# A minibinder against a Sphingobacteriaceae DUF4369 domain-containing protein

Target: MKKNHLILICLCFLCVFNAKAQDNYQAGFAILNDGTRISGLISVYDTDPWFNQRFIYLKDSAAVAADPTKNVNAKKYTADELKYYKIGERTFTKIHYVDAENLQLKSLGSNDHLLEVLALGRINTYRFYPYPQDAFASLVSEEDVRQQIKRDHDNKLKSWKMLAQKGDDAKYRNVFDYDLQKYFEDTPEVLEKYQKGGYGNESISAKKGLAARMMSMAKKATYMPIQWESIVAAIKDYNQKNSAAK

Starting binder, 68 residues: SFDLDEETYRRLQRRFLEAYRRASGPERRQVRRDYNVVFRILLFGDIAARYFAKRGYGPVLPLVAALM

The two are predicted to dock like this:
């Protein structure tokens, strides 16, 4: 009781003295469709990454430098206006993708998304967060702001798709639902390393019995989103070994 | 035009949570639907706003405009 009361008093005190000290802007730049570069502070929606897939707000560098409060009006730029934008080392590029699992949003204007680039080469890969059909449910289920932020972050890590496209194939595949061995078949060194777990992924054994193979396949289907960094490492090694092919 | 900074977005969420807390059963479902319409308008802009206005969400749009 007294511990929780003290914490609440401290949080209220911080809110009073530090309101607006925390913002959702980070340094970066955007490239418009005509190639124009605009540098400044770009909006980052950590708990709602689907907003960054549709638009950014940008506080121009010159305006920020001229206002010591940095409380300048931001200009909105949409996926229709941008080629890409960059925040730190993260690049978000315009990708046309029709999400078959969310066709009701197709009619609302655009299947162009500003997606985070995970790897580029003969296999291109991007992070896609499906747009929520019911954004209110996560808002009302929380009893503590701290727990709500953590849960939303964890859900976004589990609910996203790793979209991949190889070579001239126009089709995007969700890597979490796809047998990656098919992508690596033309590059035996990568395929064998992947099968042995050489990228930090779970190894694949061809000599296990039927029950063990079924359990491994079920675990793989659940486990693939958790392995996403190892999957990106495998794709990057594939791209390095196939840099002459595009 | 509406700037969706963090404070404005959280203020919008708080207003809908307050409306939800005050509402009873059928009204709570309406608050939830209204929030999800507003959320789509935030994502997709004026085209979504016109789409939902034609489908009977006219009363929600003045509230969104006041926040935008």
């Amino acid at each position: 009781m007294k511990k929780n009361h003290l914490i609440l008093i401290c949080l209220c005190f911080l809110c009073v003295f530090n309101a607006k000290a925390q913002d959702n802007y980070q340094a970066g730049f955007a490239i418009l469709n005509d190639g124009t570069r605009i540098s400044g502070l770009i909006s980052v929606y950590d708990t709602d990454p689907w907003f960054n897939q549709r638009f950014i707000y940008l506080k121009d560098s010159a305006a920020v430098a001229a206002d010591p409060t940095k409380n300048v009006n931001a200009k909105k730029y949409t996926a229709d206006e941008l080629k890409y934008y960059k925040i730190g080392e993260r690049t978000f590029t315009k990708i046309h993708y029709v999400d078959a699992e969310n066709l009701q949003l197709k009619s609302l204007g655009s299947n162009d998304h500003l997606l985070e680039v995970l790897a580029l080469g003969r296999i291109n890969t991007y992070r896609f967060y499906p747009y929520p059909q019911d954004a209110f449910a996560s808002l009302v289920s929380e009893e503590d702001v701290r727990q709500q932020i953590k849960r939303d972050h964890d859900n976004k890590l589990k609910s996203w798709k790793m979209l991949a496209q190889k070579g001239d194939d126009a089709k995007y595949r969700n890597v979490f639902d796809y047998d990656l061995q098919k992508y690596f078949e033309d590059t035996p060194e990568v395929l064998e390393k992947y099968q042995k777990g050489g990228y930090g992924n779970e190894s694949i054994s061809a000599k296990k019995g039927l029950a063990a193979r079924m359990m491994s396949m079920a675990k793989k289907a659940t486990y693939m989103p958790i392995q996403w960094e190892s999957i990106v490492a495998a794709i990057k090694d594939y791209n390095q070994k196939n840099s002459a092919a595009k | 035009s509406f700037d969706l900074d963090e404070e404005t977005y959280r203020r919008l969420q708080r207003r809908f949570l307050e409306a939800y807390r005050r509402a009873s059963g059928p009204e709570r479902r309406q608050v939830r639907r209204d929030y999800n319409v507003v959320f789509r308008i935030l994502l997709f802009g004026d085209i979504a706003a016109r789409y939902f206005a034609k489908r009977g969400y006219g009363p929600v749009l003045p509230l969104v405009a006041a926040l935008m």

The target site includes an aromatic patch (W50, F51, F55, Y57), a leucine pair (L105, L108), and the stretch from Y131 to V140. The binder's second helix spans these regions, flanked by its N-terminal loop and its first and third helices.

All structures and outcomes here are computed predictions, not measurements. Each step applies three edits to the running best, so no single edit's effect is isolated.

## Step 1: D3V, R10Q, F44V

Should the binder carry D3V, R10Q and F44V, its predicted affinity falls sharply, and no reliable pose emerges. Binder F44 originally lies against target R54, L105, L108 and Y131, a space valine probably underfills. R10Q also removes the charge that pairs with target D48.

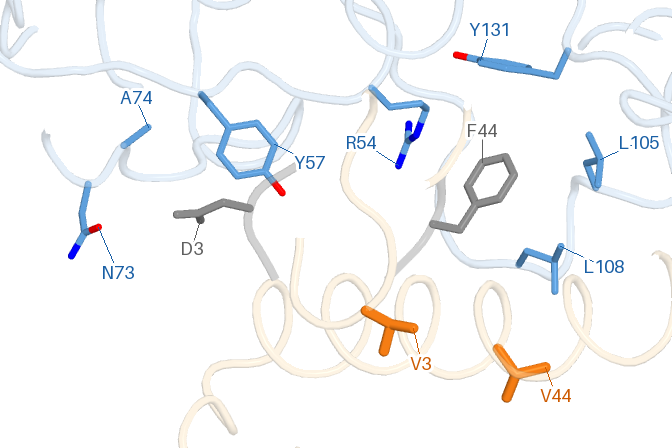
F44V and D3V overlaid on the earlier pose, with old side chains gray, new ones orange, and target residues including R54, Y57 and L108 blue. Dashes in these pictures mark polar contacts in a single prediction; only those that persist from model to model count as bonds in the text.

## Step 2: L42S, L43F, A48K

Under L42S, L43F and A48K, modelled affinity drops steeply, and the binder's placement becomes uncertain. Binder L43 nestles among target W50, F51, R54 and Y131, where a rigid ring may not fit. Serine at 42 also offers the aromatic patch less nonpolar surface.

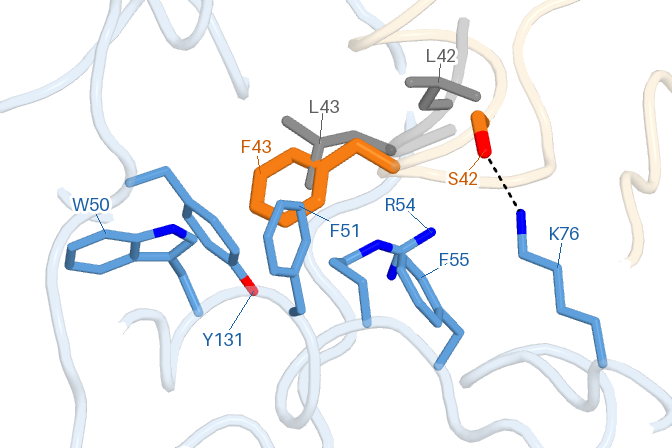
L43F and L42S beside target W50, F51, R54, F55 and Y131.

## Step 3: E7R, R40E, L42Y

The variant with E7R, R40E and L42Y shows a computed loss in affinity. In a shifted pose, binder Y42 meets target F51 and F55, but E40 rests against target L105 without arginine's hydrogen bond to the Q133 backbone. That loss may outweigh the new packing.

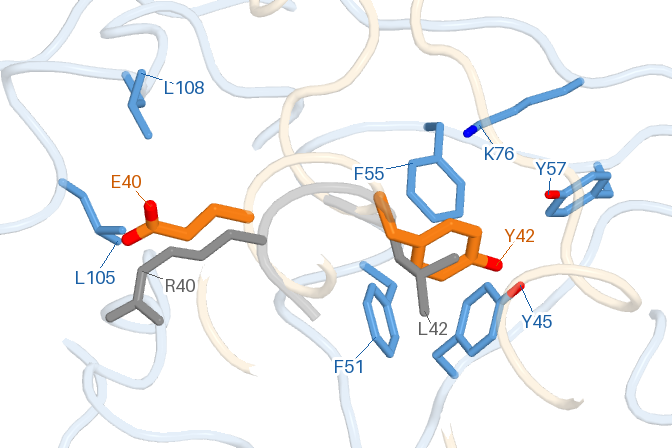
L42Y and R40E with target F51, F55, Y57 and L105.

## Step 4: L4I, Y9H, R40T

If the binder takes L4I, Y9H and R40T, its affinity is expected to fall. The pose moves, and binder I4 loses leucine's hold on the aromatic patch. Binder H9 hydrogen-bonds to target Y57, whereas tyrosine bonded to D48. Threonine at 40 only grazes the leucine pair, apparently too short to reach the target backbone.

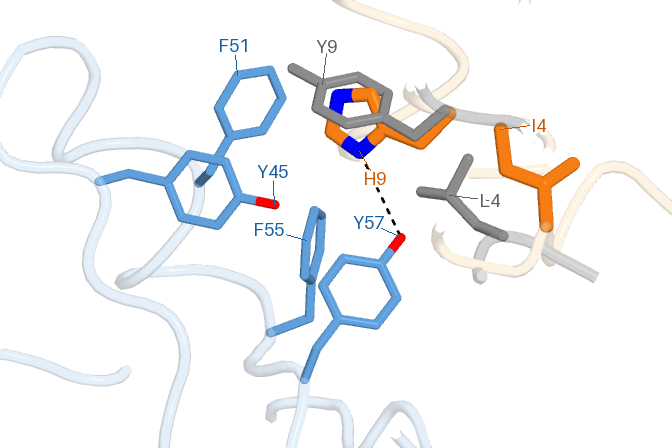
Y9H and L4I near target Y45, F51, F55 and Y57, with the old binder overlaid on the new pose.

## Step 5: F2W, L17Y, Y51L

With F2W, L17Y and Y51L, predicted affinity goes far down, leaving no dependable pose. Binder L17 and Y51 originally touch target L139 and L108, respectively. A bulkier residue at 17 could crowd one contact while a smaller one at 51 loosens the other.

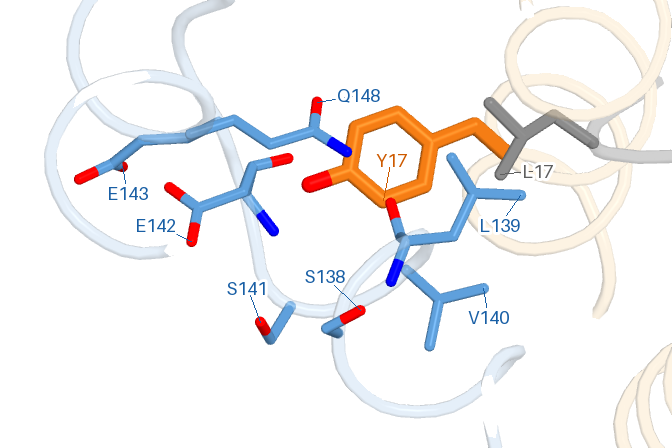
L17Y overlaid on the earlier pose, near target S138, L139 and V140.

## Step 6: L17M, Y35L, N36Y

For L17M, Y35L and N36Y, the prediction is a large loss in affinity, with the complex poorly defined. Binder N36 hydrogen-bonds to target D134 and the backbone of A135 and F136, an arrangement tyrosine is unlikely to reproduce. Y35L also removes a ring covering target A135, F136 and L139.

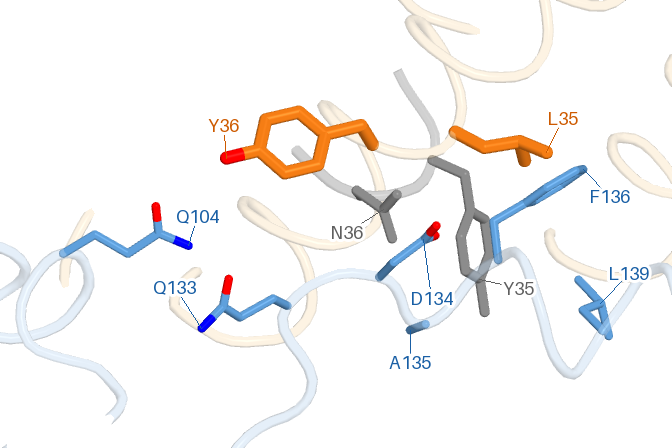
N36Y and Y35L overlaid on the earlier pose, beside target D134, A135, F136 and L139.

## Step 7: D3L, F16S, N36R

Should the binder carry D3L, F16S and N36R, modelled affinity falls heavily, and it cannot be placed reliably. Arginine complements target D134 in charge but may be too long for asparagine's bonds to the backbone. The starting design remains the running best.

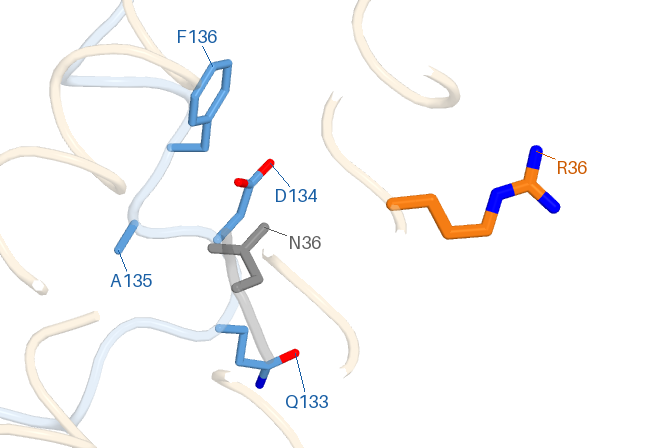
N36R overlaid on the earlier pose, beside target Q133 through F136.

## Step 8: R29A, L42Y, I47R

Under R29A, L42Y and I47R, predicted affinity goes up, and all three edits carry forward. Where leucine only brushed the aromatic patch, binder Y42 lies against target F51 and F55 and hydrogen-bonds to Y57. Binder R47 touches target G109 instead of L108, A29 makes no lasting contact, and binder D3 gains a salt bridge to target K76. The contrast with step 3 suggests that Y42 is useful when R40 is retained, although the other edits differ too.

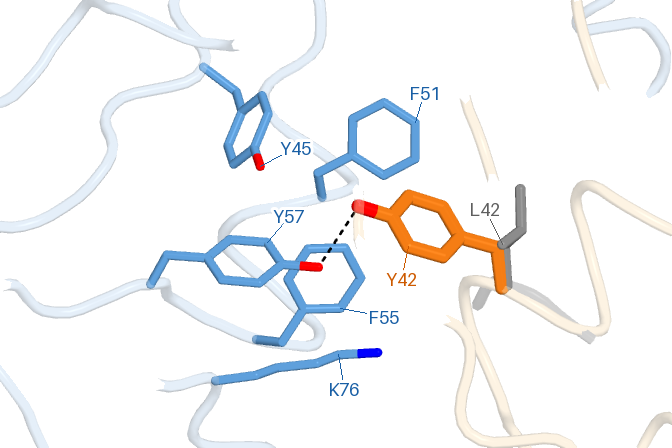
L42Y among target Y45, F51, F55, Y57 and K76.

## Step 9: E6H, R40L, A48L

The variant with E6H, R40L and A48L shows a large computed loss in affinity. Leucine cannot make binder R40's hydrogen bonds to target Q104, P132 and Q133. The pose changes, with binder H6 leaving target Y57 for D23 and Y45. Closer contact between binder L48 and target L108 evidently does not compensate.

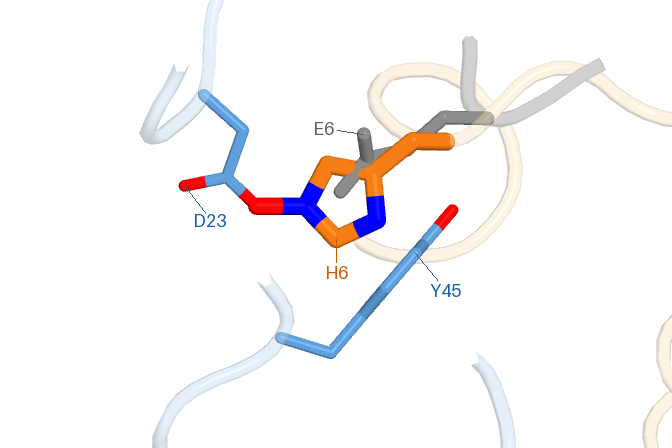
E6H near target D23 and Y45, with the old binder overlaid on the new pose.

## Step 10: D3N, Q13E, P59D

If the binder takes D3N, Q13E and P59D, its affinity is predicted to rise, making this the running best. Binder N3 replaces the salt bridge to target K76 with a hydrogen bond. Binder E13 keeps glutamine's contact with target L139, and position 59 has no steady partner. These contacts do not explain the gain.

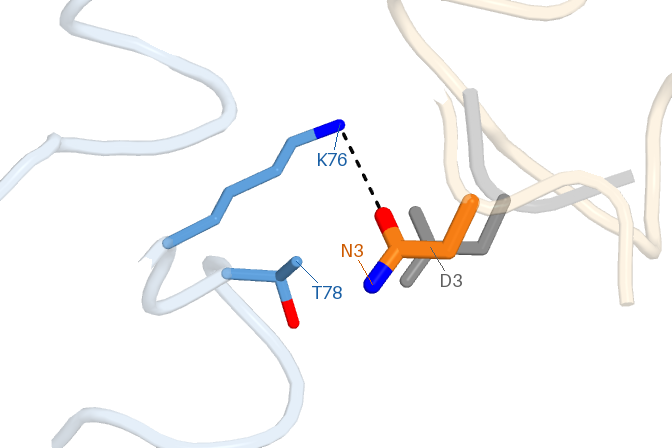
D3N beside target K76 and T78.

## Step 11: L43Y, F44Y, Y51N

With L43Y, F44Y and Y51N, modelled affinity plunges, and no trustworthy pose remains. Binder positions 43 and 44 sit closely against target R54 and Y131, where added bulk and hydroxyl groups may be hard to bury. Y51N removes the ring lying on target S107 and L108.

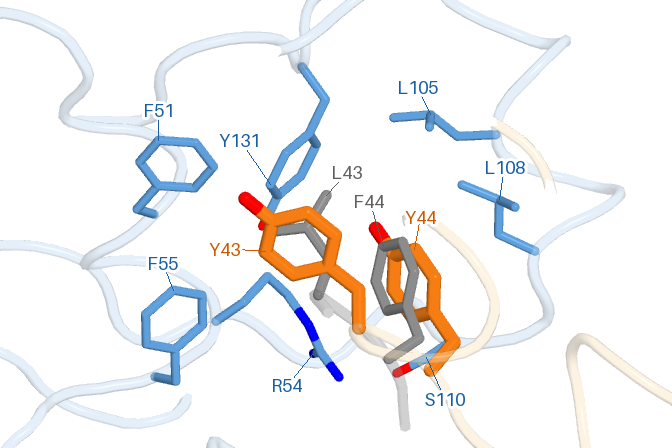
L43Y and F44Y among target F51, R54, L105, L108 and Y131.

## Step 12: Y9G, N36S, A48L

For Y9G, N36S and A48L, the prediction is a severe loss in affinity, with placement unresolved. Serine is polar but probably too short to bridge target D134 and the neighboring backbone. Glycine may also destabilize the binder's first helix.

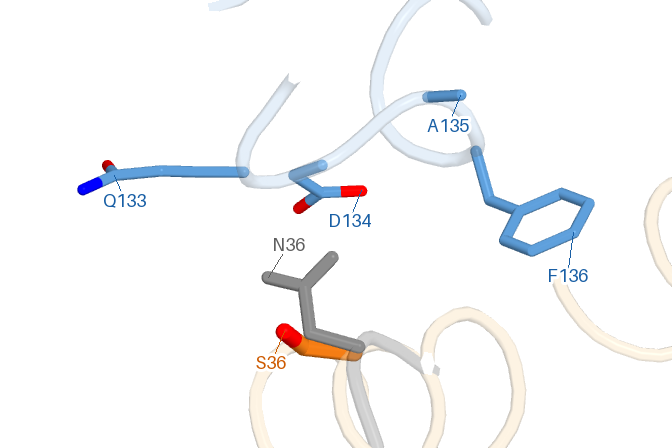
N36S beside target Q133, D134, A135 and F136.

## Step 13: F16L, R50E, M68Q

Should the binder carry F16L, R50E and M68Q, its computed affinity rises, and these edits join the running best. Binder F16 only skimmed target F136, and none of the new residues contacts the target consistently. Binder Y9 settles against target F51, while binder N36 loses its bond to the F136 backbone. The benefit may be indirect, as the contacts offer no clear cause.

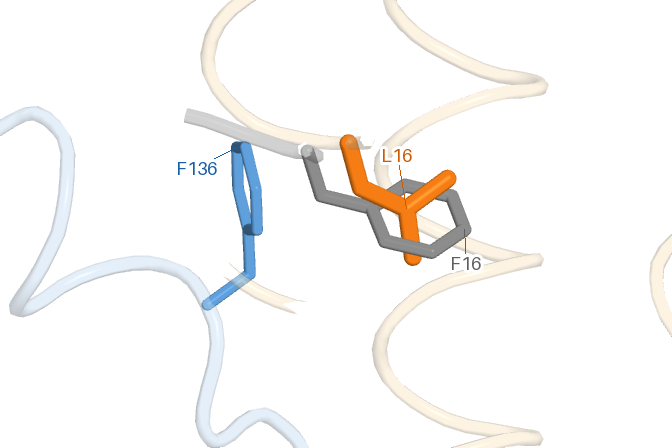
F16L near target F136.

## Step 14: E6D, R10K, Y35R

Under E6D, R10K and Y35R, predicted affinity goes down sharply. The shorter binder D6 loses the hydrogen bond to target Y45. Binder R35 still meets target F136 but gives up A135 and L139. Binder E13 and L17 also part from L139, suggesting that the ring at 35 supports a wider nonpolar cluster.

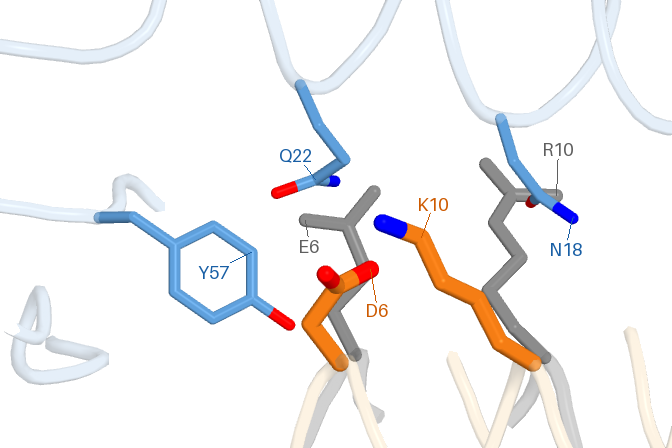
E6D and R10K with target N18, Q22 and Y57, the old binder overlaid on the new pose.

## Step 15: E6A, L17M, Y42F

The variant with E6A, L17M and Y42F shows a large modelled loss in affinity. Although the pose shifts, binder F42 stays against target F51 and F55, and binder M17 against target L139. The side-chain hydrogen bonds from position 42 to target Y57 and from position 6 to target Y45 both vanish, a plausible reason for the decline.

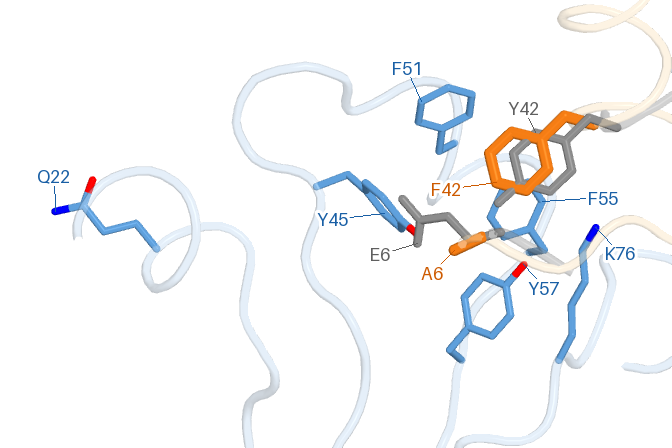
Y42F and E6A near target Y45, F51, F55 and Y57.

## The resulting design

The best design comes from step 13 and carries D3N, Q13E, F16L, R29A, L42Y, I47R, R50E, P59D and M68Q. Its predicted affinity is far better than the starting binder's, and its interface is modelled with confidence.

Final binder: SFNLDEETYRRLERRLLEAYRRASGPERAQVRRDYNVVFRIYLFGDRAAEYFAKRGYGDVLPLVAALQ

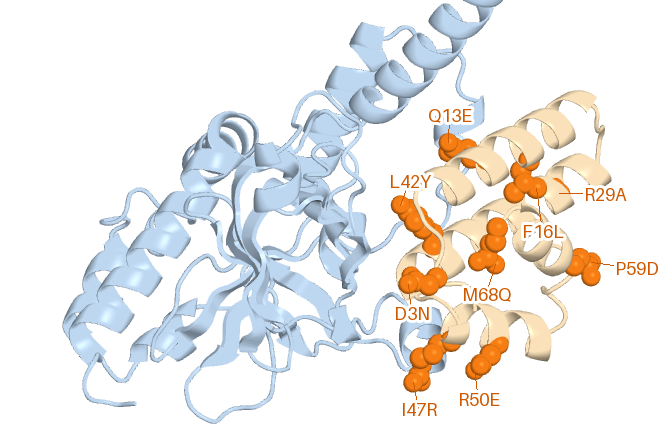
The final complex, with the target pale blue, the binder pale orange, and side chains changed from the start as orange spheres.

## What the target wants

The predictions favor a second helix that combines fitted nonpolar side chains with precise hydrogen bonds. Binder Y35 covers target A135, F136 and L139, supported by binder L17 and Y20. Binder F39 (never varied), L43 and F44 fill the surface from target F51 to L108. Tyrosine at 42 supplies both a ring for the aromatic patch and a hydroxyl for target Y57.

The favored polar residues are asparagine at 36 for target D134 and the adjacent backbone, arginine at 40 for target Q104 and the P132 backbone, and glutamate at 6 for target Y45.

Although the evidence comes from combined edits, the predictions argue against resizing binder N36, replacing R40 or E6, putting a ring at 43, shrinking or hydroxylating F44, and removing the rings at 35 and 51. They leave more freedom at the rim and away from the interface.